# Substitutions in a nanobody modelled against a molybdopterin synthase subunit

The target was the molybdopterin synthase sulfur carrier subunit from the Terrabacteria group.

Target sequence: MTNVKVIFFGQLRTFTGTRERTISLEDSADLSHLISRLNEEYDNFEAQINSIKGLRILVNGREYELTGGLNTPLYEGDTVVFLPPVFGG

Starting nanobody, numbered sequentially along the chain: QVQLQESGGGLVQPGGSLRLSCAASGSIRLIIIEGWYRQDPGKGRELVALILSSGHADYAGSVKGRFTISRDNAKNTVYLEMSSLKPEDTAVYYCNALVILASGALADFWGQGTQVTVSS

The predicted pose of the binder on its target:
């Protein structure tokens, strides 16, 4: 099992009811598996994030597009941040 | 434990420039977001600029083009370079950081504030 910390900002913090969660994933999981697991736990989570123009996803502080996109591998202790735009949006 | 130490405030003439610094110390595993807020007496704090761990910066419309936020990772210090200062920029400026501590805990920290006064 691989445990990752997930941090929610803005409307996602309100939607999930929490600032942060630890999520257990199967070994060799990637960002797409994390999103699927969050969608199982929070109804319509995937639809919510797809509706947010300018959403940023950071994996250990780096933009996910630079770490492999949705195929970004996740390891034990990784931090994944879902950040809606702060100014406007 | 994390501490934020602000510096660089002061009195400046309209059109002048100042550079604010915010040095972070303590056992930090990951800095997620750093930002500068400002506050007039009796009002809430207004976010002025932010910088993400990725280096992406964004600004309030009222300061865009005049203020620049940057980070020196070697010094663990964030800067706010303020130019073309106006009287309405007068405020107490606070730095803020959201971090993952070495313990793994998520925490917010604030500096004590630095006064910026733009006046003749």
């Amino acid at each position: 099992m691989t445990n990752v910390k997930v941090i929610f900002f803005g409307q996602l913090r309100t939607f999930t009811g929490t600032r942060e969660r630890t999520i257990s994933l199967e070994d060799s999981a990637d960002l797409s598996h994390l999103i699927s697991r969050l969608n199982e736990e929070y109804d319509n989570f995937e639809a919510q994030i797809n509706s947010i123009k300018g959403l940023r996803i950071l994996v250990n502080g780096r933009e996910y597009e630079l770490t492999g996109g949705l195929n970004t591998p996740l390891y034990e202790g990784d931090t994944v941040v879902f950040l809606p735009p702060v100014f406007g949006g | 434990q994390v501490q934020l130490q602000e510096s660089g405030g002061g009195l400046v003439q309209p059109g002048g420039s100042l550079r604010l610094s915010c040095a972070a110390s303590g056992s930090i595993r990951l800095i997620i977001i750093e930002g500068w807020y400002r506050q007039d007496p009796g009002k809430g704090r207004e976010l002025v600029a932010l910088i993400l761990s990725s280096g992406h910066a964004d600004y309030a419309g009222s300061v865009k083009g005049r203020f620049t936020i940057s980070r020196d990772n070697a010094k663990n210090t964030v800067y706010l370079e303020m130019s073309s200062l106006k009287p309405e920029d007068t405020a107490v400026y606070y730095c803020n950081a959201l971090v993952i501590l070495a313990s793994g805990a998520l925490a917010d920290f604030w500096g004590q504030g630095t006064q910026v006064t733009v006046s003749s």

All structures were computed, and every binding outcome came from scoring a predicted interface, not from measurement.

(1) Lysine in place of Leu52, in the binder's CDR2, was predicted to weaken binding greatly relative to the starting design. The leucine had rested against target Leu83, whereas the variant could not be placed reliably on the target. A charged group is costly to bury against a hydrocarbon side chain, which may explain the loss. The starting design remained the current lead.

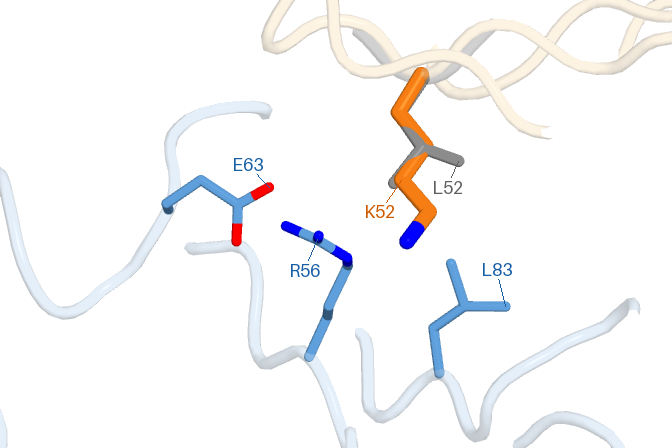
Lysine (new, orange) in place of Leu52 (old, gray), overlaid on the earlier design's pose, with target Arg56, Glu63 and Leu83 in blue. Only one of the repeated predictions is pictured each time, with dashes for its possible hydrogen bonds; the text counts only contacts that most of the models share.

(2) With histidine in place of Arg29 in CDR1, the variant scored far below the current lead. The arginine had hydrogen-bonded to the backbone of target Gly77. The shorter histidine found no lasting partner, and binder Leu106 also lost contact with target Glu20. Whether these modest changes caused so large a drop was unclear.

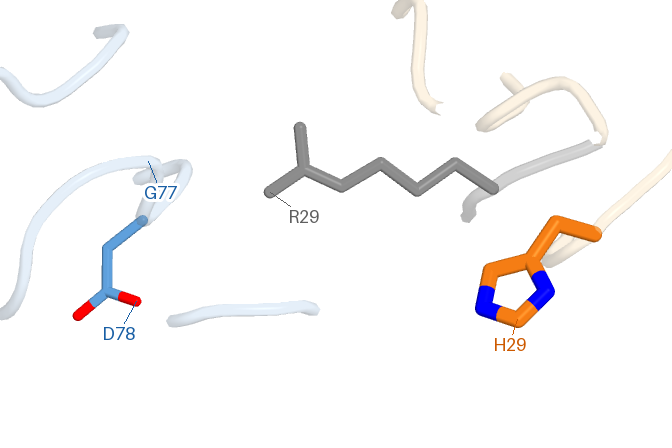
Histidine in place of Arg29, with target Gly77 and Asp78.

(3) Aspartate in place of Gly104 in CDR3 left predicted binding essentially unchanged and was not kept. Both residues only grazed target Lys5, so the added charge formed no salt bridge. Binder Ile32 gained contact with target Phe9, while binder Arg29 lost its hydrogen bond to target Gly77, suggesting that this bond alone did not explain variant 2.

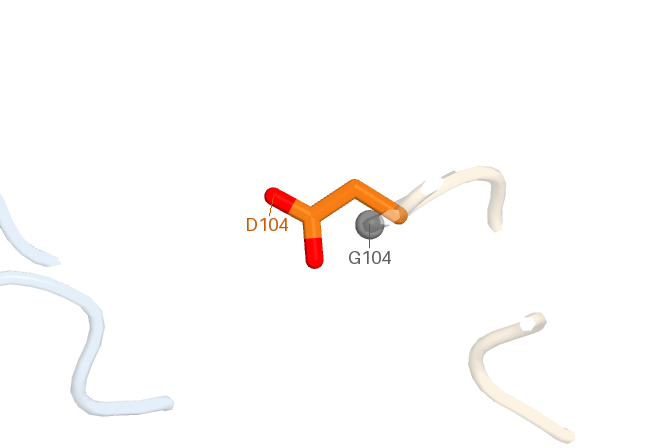
Aspartate in place of Gly104, with no target residue near enough to be drawn.

(4) A variant with isoleucine in place of Leu98 in CDR3 scored about level with the current lead, which was retained. Either isomer lay against target Phe9, so the branching of the side chain seemed to matter little here. Binder Ile32 and Leu47 picked up contacts with target Phe9 and Val86, respectively, and the hydrogen bond from binder Arg29 again disappeared.

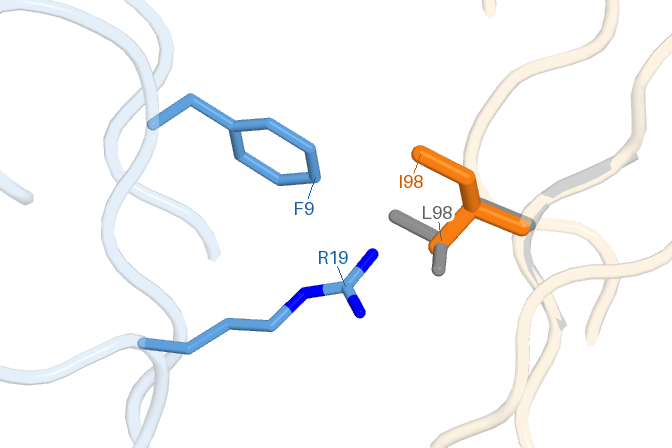
Isoleucine in place of Leu98, with target Phe9 and Arg19.

(5) With arginine in place of Asp58 in CDR2, the modelled interface deteriorated sharply. The aspartate had sat against target Phe87, but no dependable arrangement emerged for the variant. The much longer side chain may not have fitted there, and its positive charge may have been unwelcome near target Arg56.

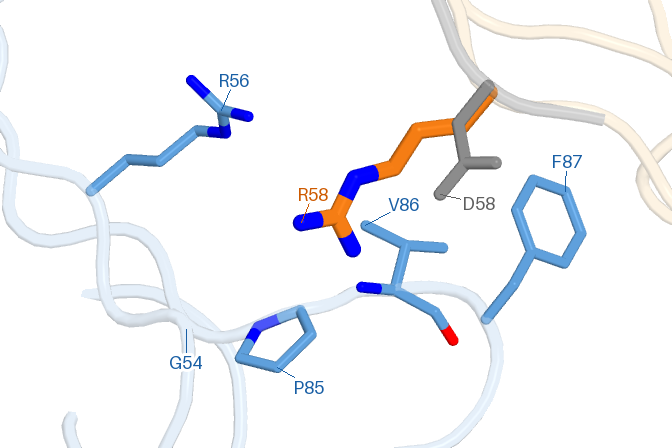
Arginine in place of Asp58, overlaid on the earlier design's pose, with target Gly54, Arg56, Pro85, Val86 and Phe87.

(6) Tryptophan in place of His56 and tyrosine in place of Asp58, both in CDR2, were together predicted to weaken binding severely. The histidine had packed against target Arg56 and hydrogen-bonded to it, while the aspartate had met target Phe87. The variant's position on the target was uncertain. Two bulky rings may have crowded this region, but the pairing did not separate their effects.

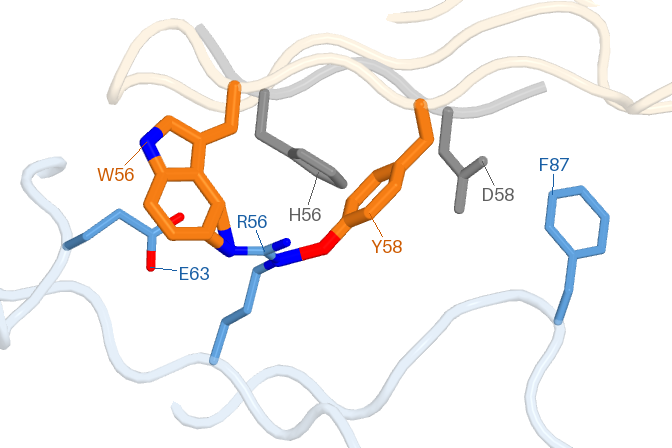
Tryptophan in place of His56 and tyrosine in place of Asp58, with target Arg56, Glu63 and Phe87.

(7) Glycine in place of Arg29, combined with glutamine in place of Leu30 in CDR1, scored far below the current lead. The glycine made no stable contact, and the glutamine traded the leucine's packing against target Asn60 and Thr79 for a hydrogen bond to the Asn60 backbone. The nanobody shifted and gained contacts with target Leu58, Gly61 and Val86, but its Leu47 and Leu50 left target Phe87, and its Ser53 stopped packing against Gly61. A more flexible, more polar loop may have seated poorly, although neither substitution was tested alone.

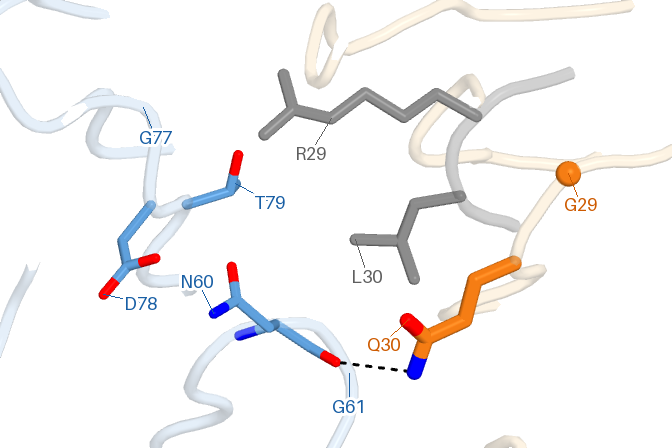
Glycine in place of Arg29 and glutamine in place of Leu30, with target Asn60, Gly61, Gly77, Asp78 and Thr79.

(8) Phenylalanine in place of His56 in CDR2 was predicted to strengthen binding, and this variant became the current lead. The new ring still lay against target Arg56, without the histidine's hydrogen bond. Binder Ile32 gained contacts with target Ile7 and Phe9, and binder Leu52 with target Leu58, while binder Arg29 released target Gly77. A phenyl ring can interact favorably with arginine's flat, positive end group. That pairing and the broader nonpolar packing plausibly outweighed the lost hydrogen bonds.

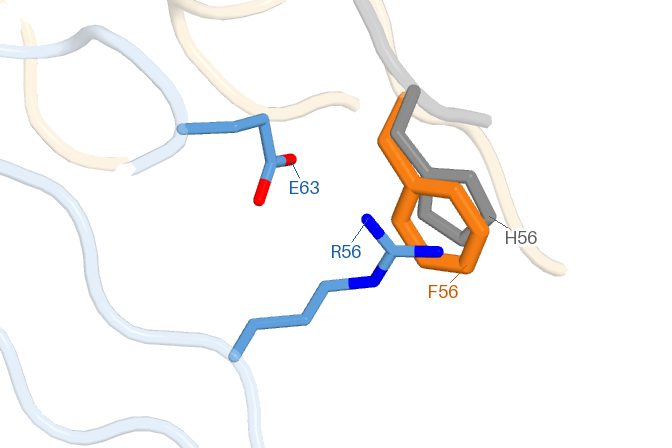
Phenylalanine in place of His56, with target Arg56 and Glu63.

(9) With tyrosine in place of Asp58 as the only new substitution, the modelled interface deteriorated greatly. The aspartate's contact with target Phe87 gave way to a complex that could not be modelled with confidence. Since both arginine and tyrosine fared badly, limited room at this CDR2 position was a reasonable inference. The tyrosine might also have accounted for variant 6, leaving the tryptophan's effect unknown.

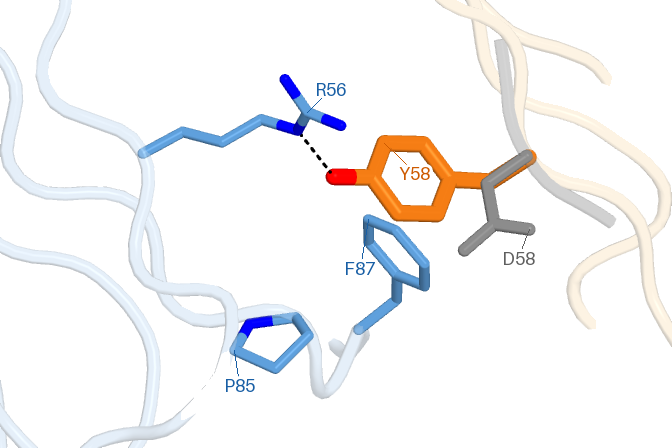
Tyrosine in place of Asp58, with target Arg56, Pro85 and Phe87.

(10) With isoleucine in place of Leu52 and arginine in place of Tyr59, both in CDR2, the modelled interface improved, and both substitutions were carried forward. The isoleucine kept the leucine's contacts with target Leu58 and Leu83, and binder residue 59 only brushed target Phe87 before and after. Binder Leu30 exchanged target Thr79 for Gly61, and binder Ile32 lost target Ile7. These contacts did not clearly explain the gain, and neither substitution could be credited alone.

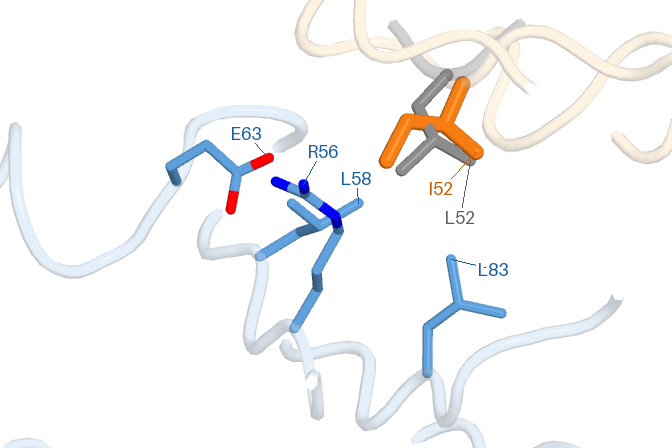
Isoleucine in place of Leu52, with target Arg56, Leu58, Glu63 and Leu83.

(11) Methionine in place of Ser53 in CDR2, together with glutamine in place of Leu106 in CDR3, scored far below the current lead. The serine had fitted against target Gly61 and hydrogen-bonded to its backbone, while the leucine had spanned target Ile7, Arg19 and Glu20. No trustworthy binding geometry was found for the variant. Methionine lacks serine's hydroxyl and glutamine is much more polar than leucine, so either could have been responsible.

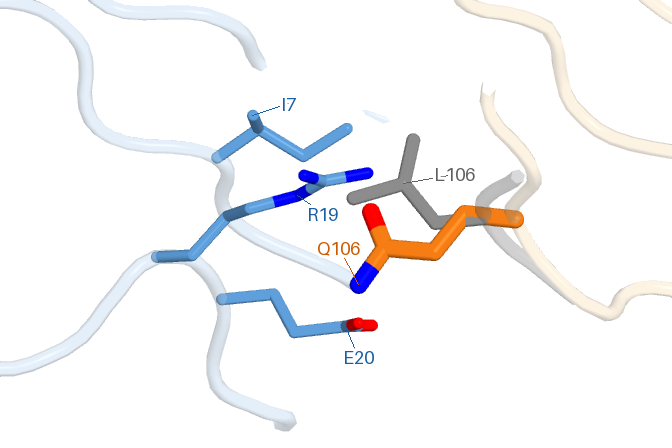
Glutamine in place of Leu106, overlaid on the earlier design's pose, with target Ile7, Arg19 and Glu20.

(12) Alanine in place of Ile32 in CDR1 was predicted to weaken binding greatly. The isoleucine had packed against Phe9 and Val81 on the target's strands, whereas the alanine scarcely reached target Leu58 and Val81. A methyl group was probably too small to cover this hydrophobic patch.

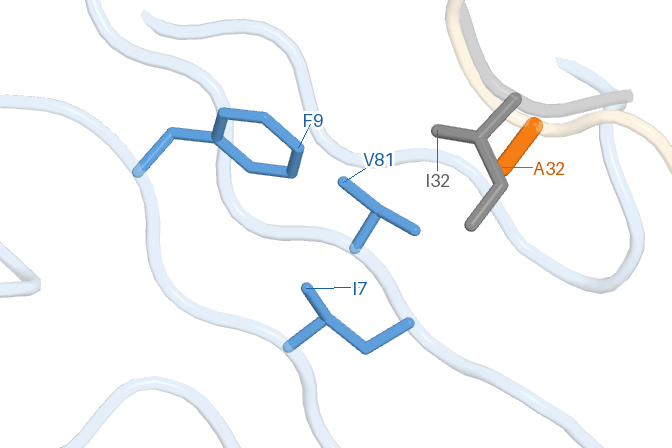
Alanine in place of Ile32, with target Ile7, Phe9 and Val81.

(13) The variant with glutamine in place of Ile32 also scored far below the current lead. Packing against target Phe9 and Val81 gave way to glancing contacts with target Leu58, Gly61 and Val81. Taken with the alanine result, this suggested that length was not enough and that the position needed nonpolar bulk.

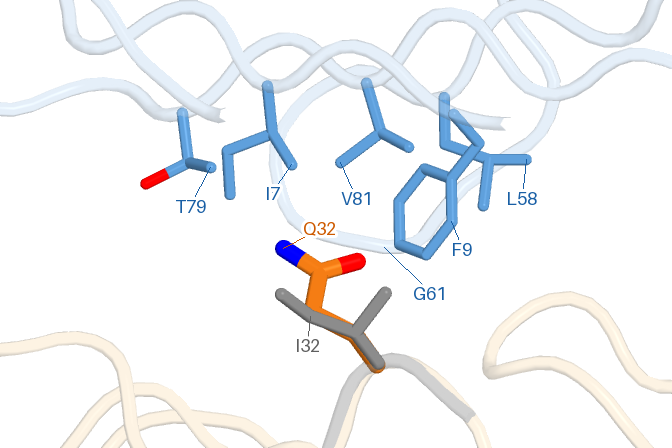
Glutamine in place of Ile32, with target Ile7, Phe9, Leu58, Gly61, Thr79 and Val81.

(14) With tyrosine in place of Ile52 in CDR2, the modelled interface deteriorated severely. The tyrosine kept contact with target Leu83 but met target Arg56 instead of Leu58, and binder Ile32 lost target Phe9. Alongside the results for lysine, leucine and isoleucine, this pointed to a site suited to a medium-sized aliphatic side chain.

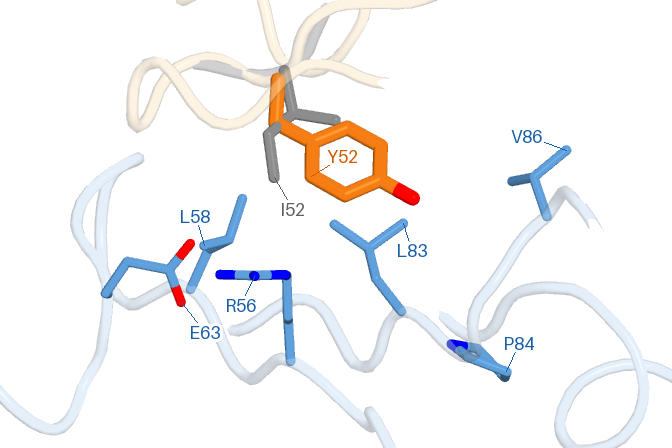
Tyrosine in place of Ile52, with target Arg56, Leu58, Glu63, Leu83, Pro84 and Val86.

(15) Isoleucine in place of Leu106 in CDR3 scored below the current lead. The side chain kept target Ile7 but left Arg19 and Glu20 for Lys5, which also gained a hydrogen bond with the backbone of binder Gly104. In CDR1, Leu30 lost target Asn60 and Gly61, and Ile32 lost target Phe9. Branching closer to the backbone may have redirected the side chain and loosened packing elsewhere.

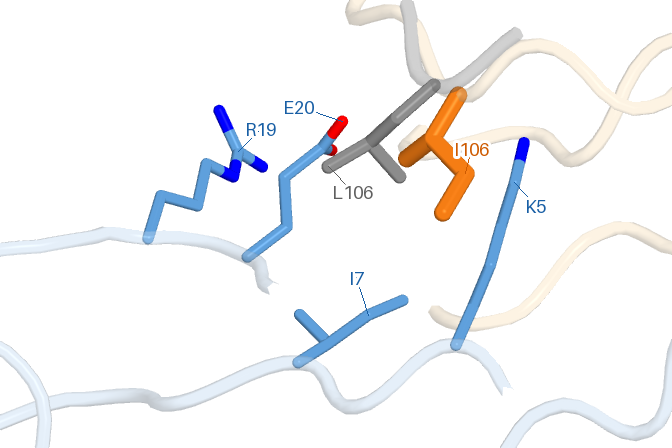
Isoleucine in place of Leu106, with target Lys5, Ile7, Arg19 and Glu20.

(16) Aspartate in place of Phe56 in CDR2 was predicted to weaken binding sharply. The aspartate stayed against target Arg56 and formed a salt bridge with it, but also brought its negative charge close to target Glu63. Binder Ile32 again lost target Phe9. Repulsion and the loss of the aromatic surface probably cost more than the salt bridge returned.

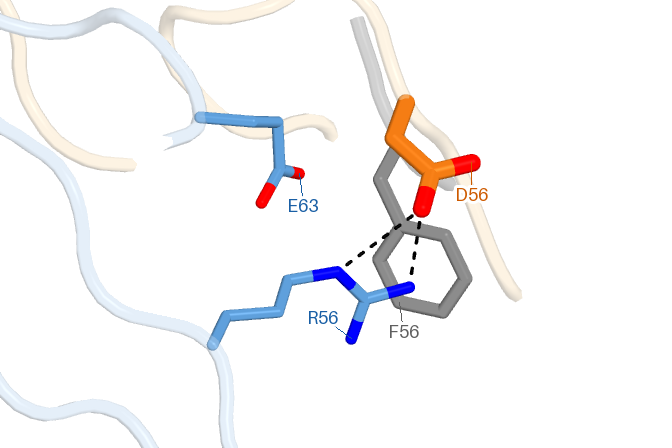
Aspartate in place of Phe56, with target Arg56 and Glu63.

(17) Histidine in place of Phe56 and tyrosine in place of Arg59, which restored two starting CDR2 residues, scored below the current lead. The histidine packed against target Arg56 and recovered its hydrogen bond, while binder residue 59 remained only marginally in touch with target Phe87. The result agreed with the preference for phenylalanine in variant 8, although a contribution from position 59 could not be excluded.

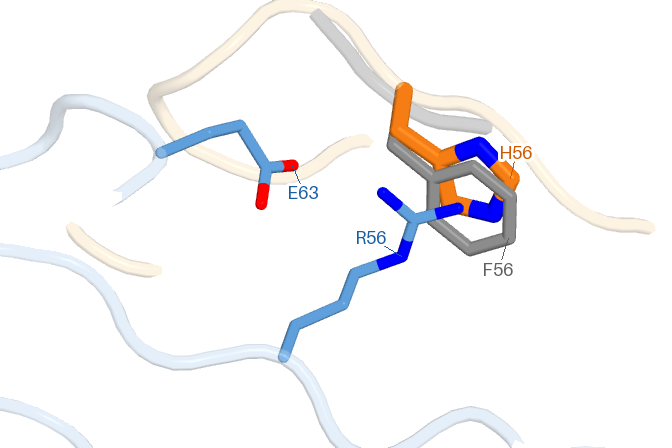
Histidine in place of Phe56, with target Arg56 and Glu63.

The best design overall was variant 10, with isoleucine in place of Leu52, phenylalanine in place of His56 and arginine in place of Tyr59. It scored far above the starting nanobody, and its interface was predicted with confidence.

Final sequence: QVQLQESGGGLVQPGGSLRLSCAASGSIRLIIIEGWYRQDPGKGRELVALIISSGFADRAGSVKGRFTISRDNAKNTVYLEMSSLKPEDTAVYYCNALVILASGALADFWGQGTQVTVSS

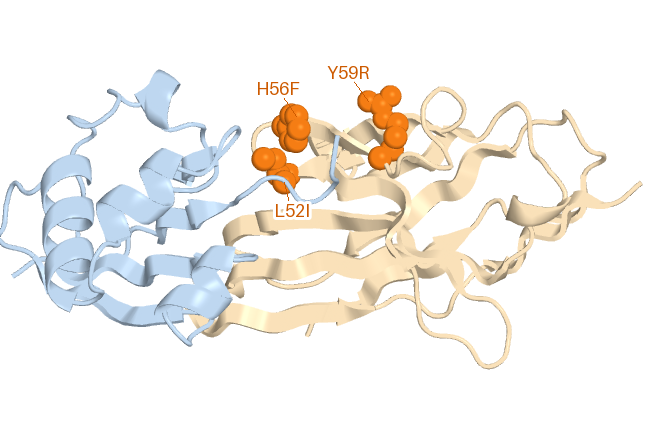
The whole final complex, with the target in pale blue, the binder in pale orange and the side chains that differ from the start as orange spheres.

The predictions favored a binder that covered the target's hydrophobic strands with branched aliphatic side chains: Ile32 against target Phe9 and Val81, isoleucine or leucine at 52 against target Leu58 and Leu83, and either isomer at 98 against target Phe9. At binder position 106, leucine was preferred to isoleucine and reached target Ile7, Arg19 and Glu20. Facing target Arg56, phenylalanine at binder position 56 outscored residues offering a hydrogen bond or a salt bridge, and beside target Phe87 the compact Asp58 outscored both larger replacements.

The final model also retained binder Leu47, Leu50 and Ala60 around target Phe87, and binder Leu30 against target Asn60 and Gly61. Binder Ser53 and Ser54 hydrogen-bonded to the target loop bearing Gly61 and Glu63, and binder Asp108 formed a salt bridge with target Arg19. None of these positions was varied alone.

The predictions disfavored a very small or polar residue at binder position 32, lysine or tyrosine at 52, a negative charge at 56 and bulky side chains at 58. They also favored keeping binder Arg29, for reasons its contacts did not reveal.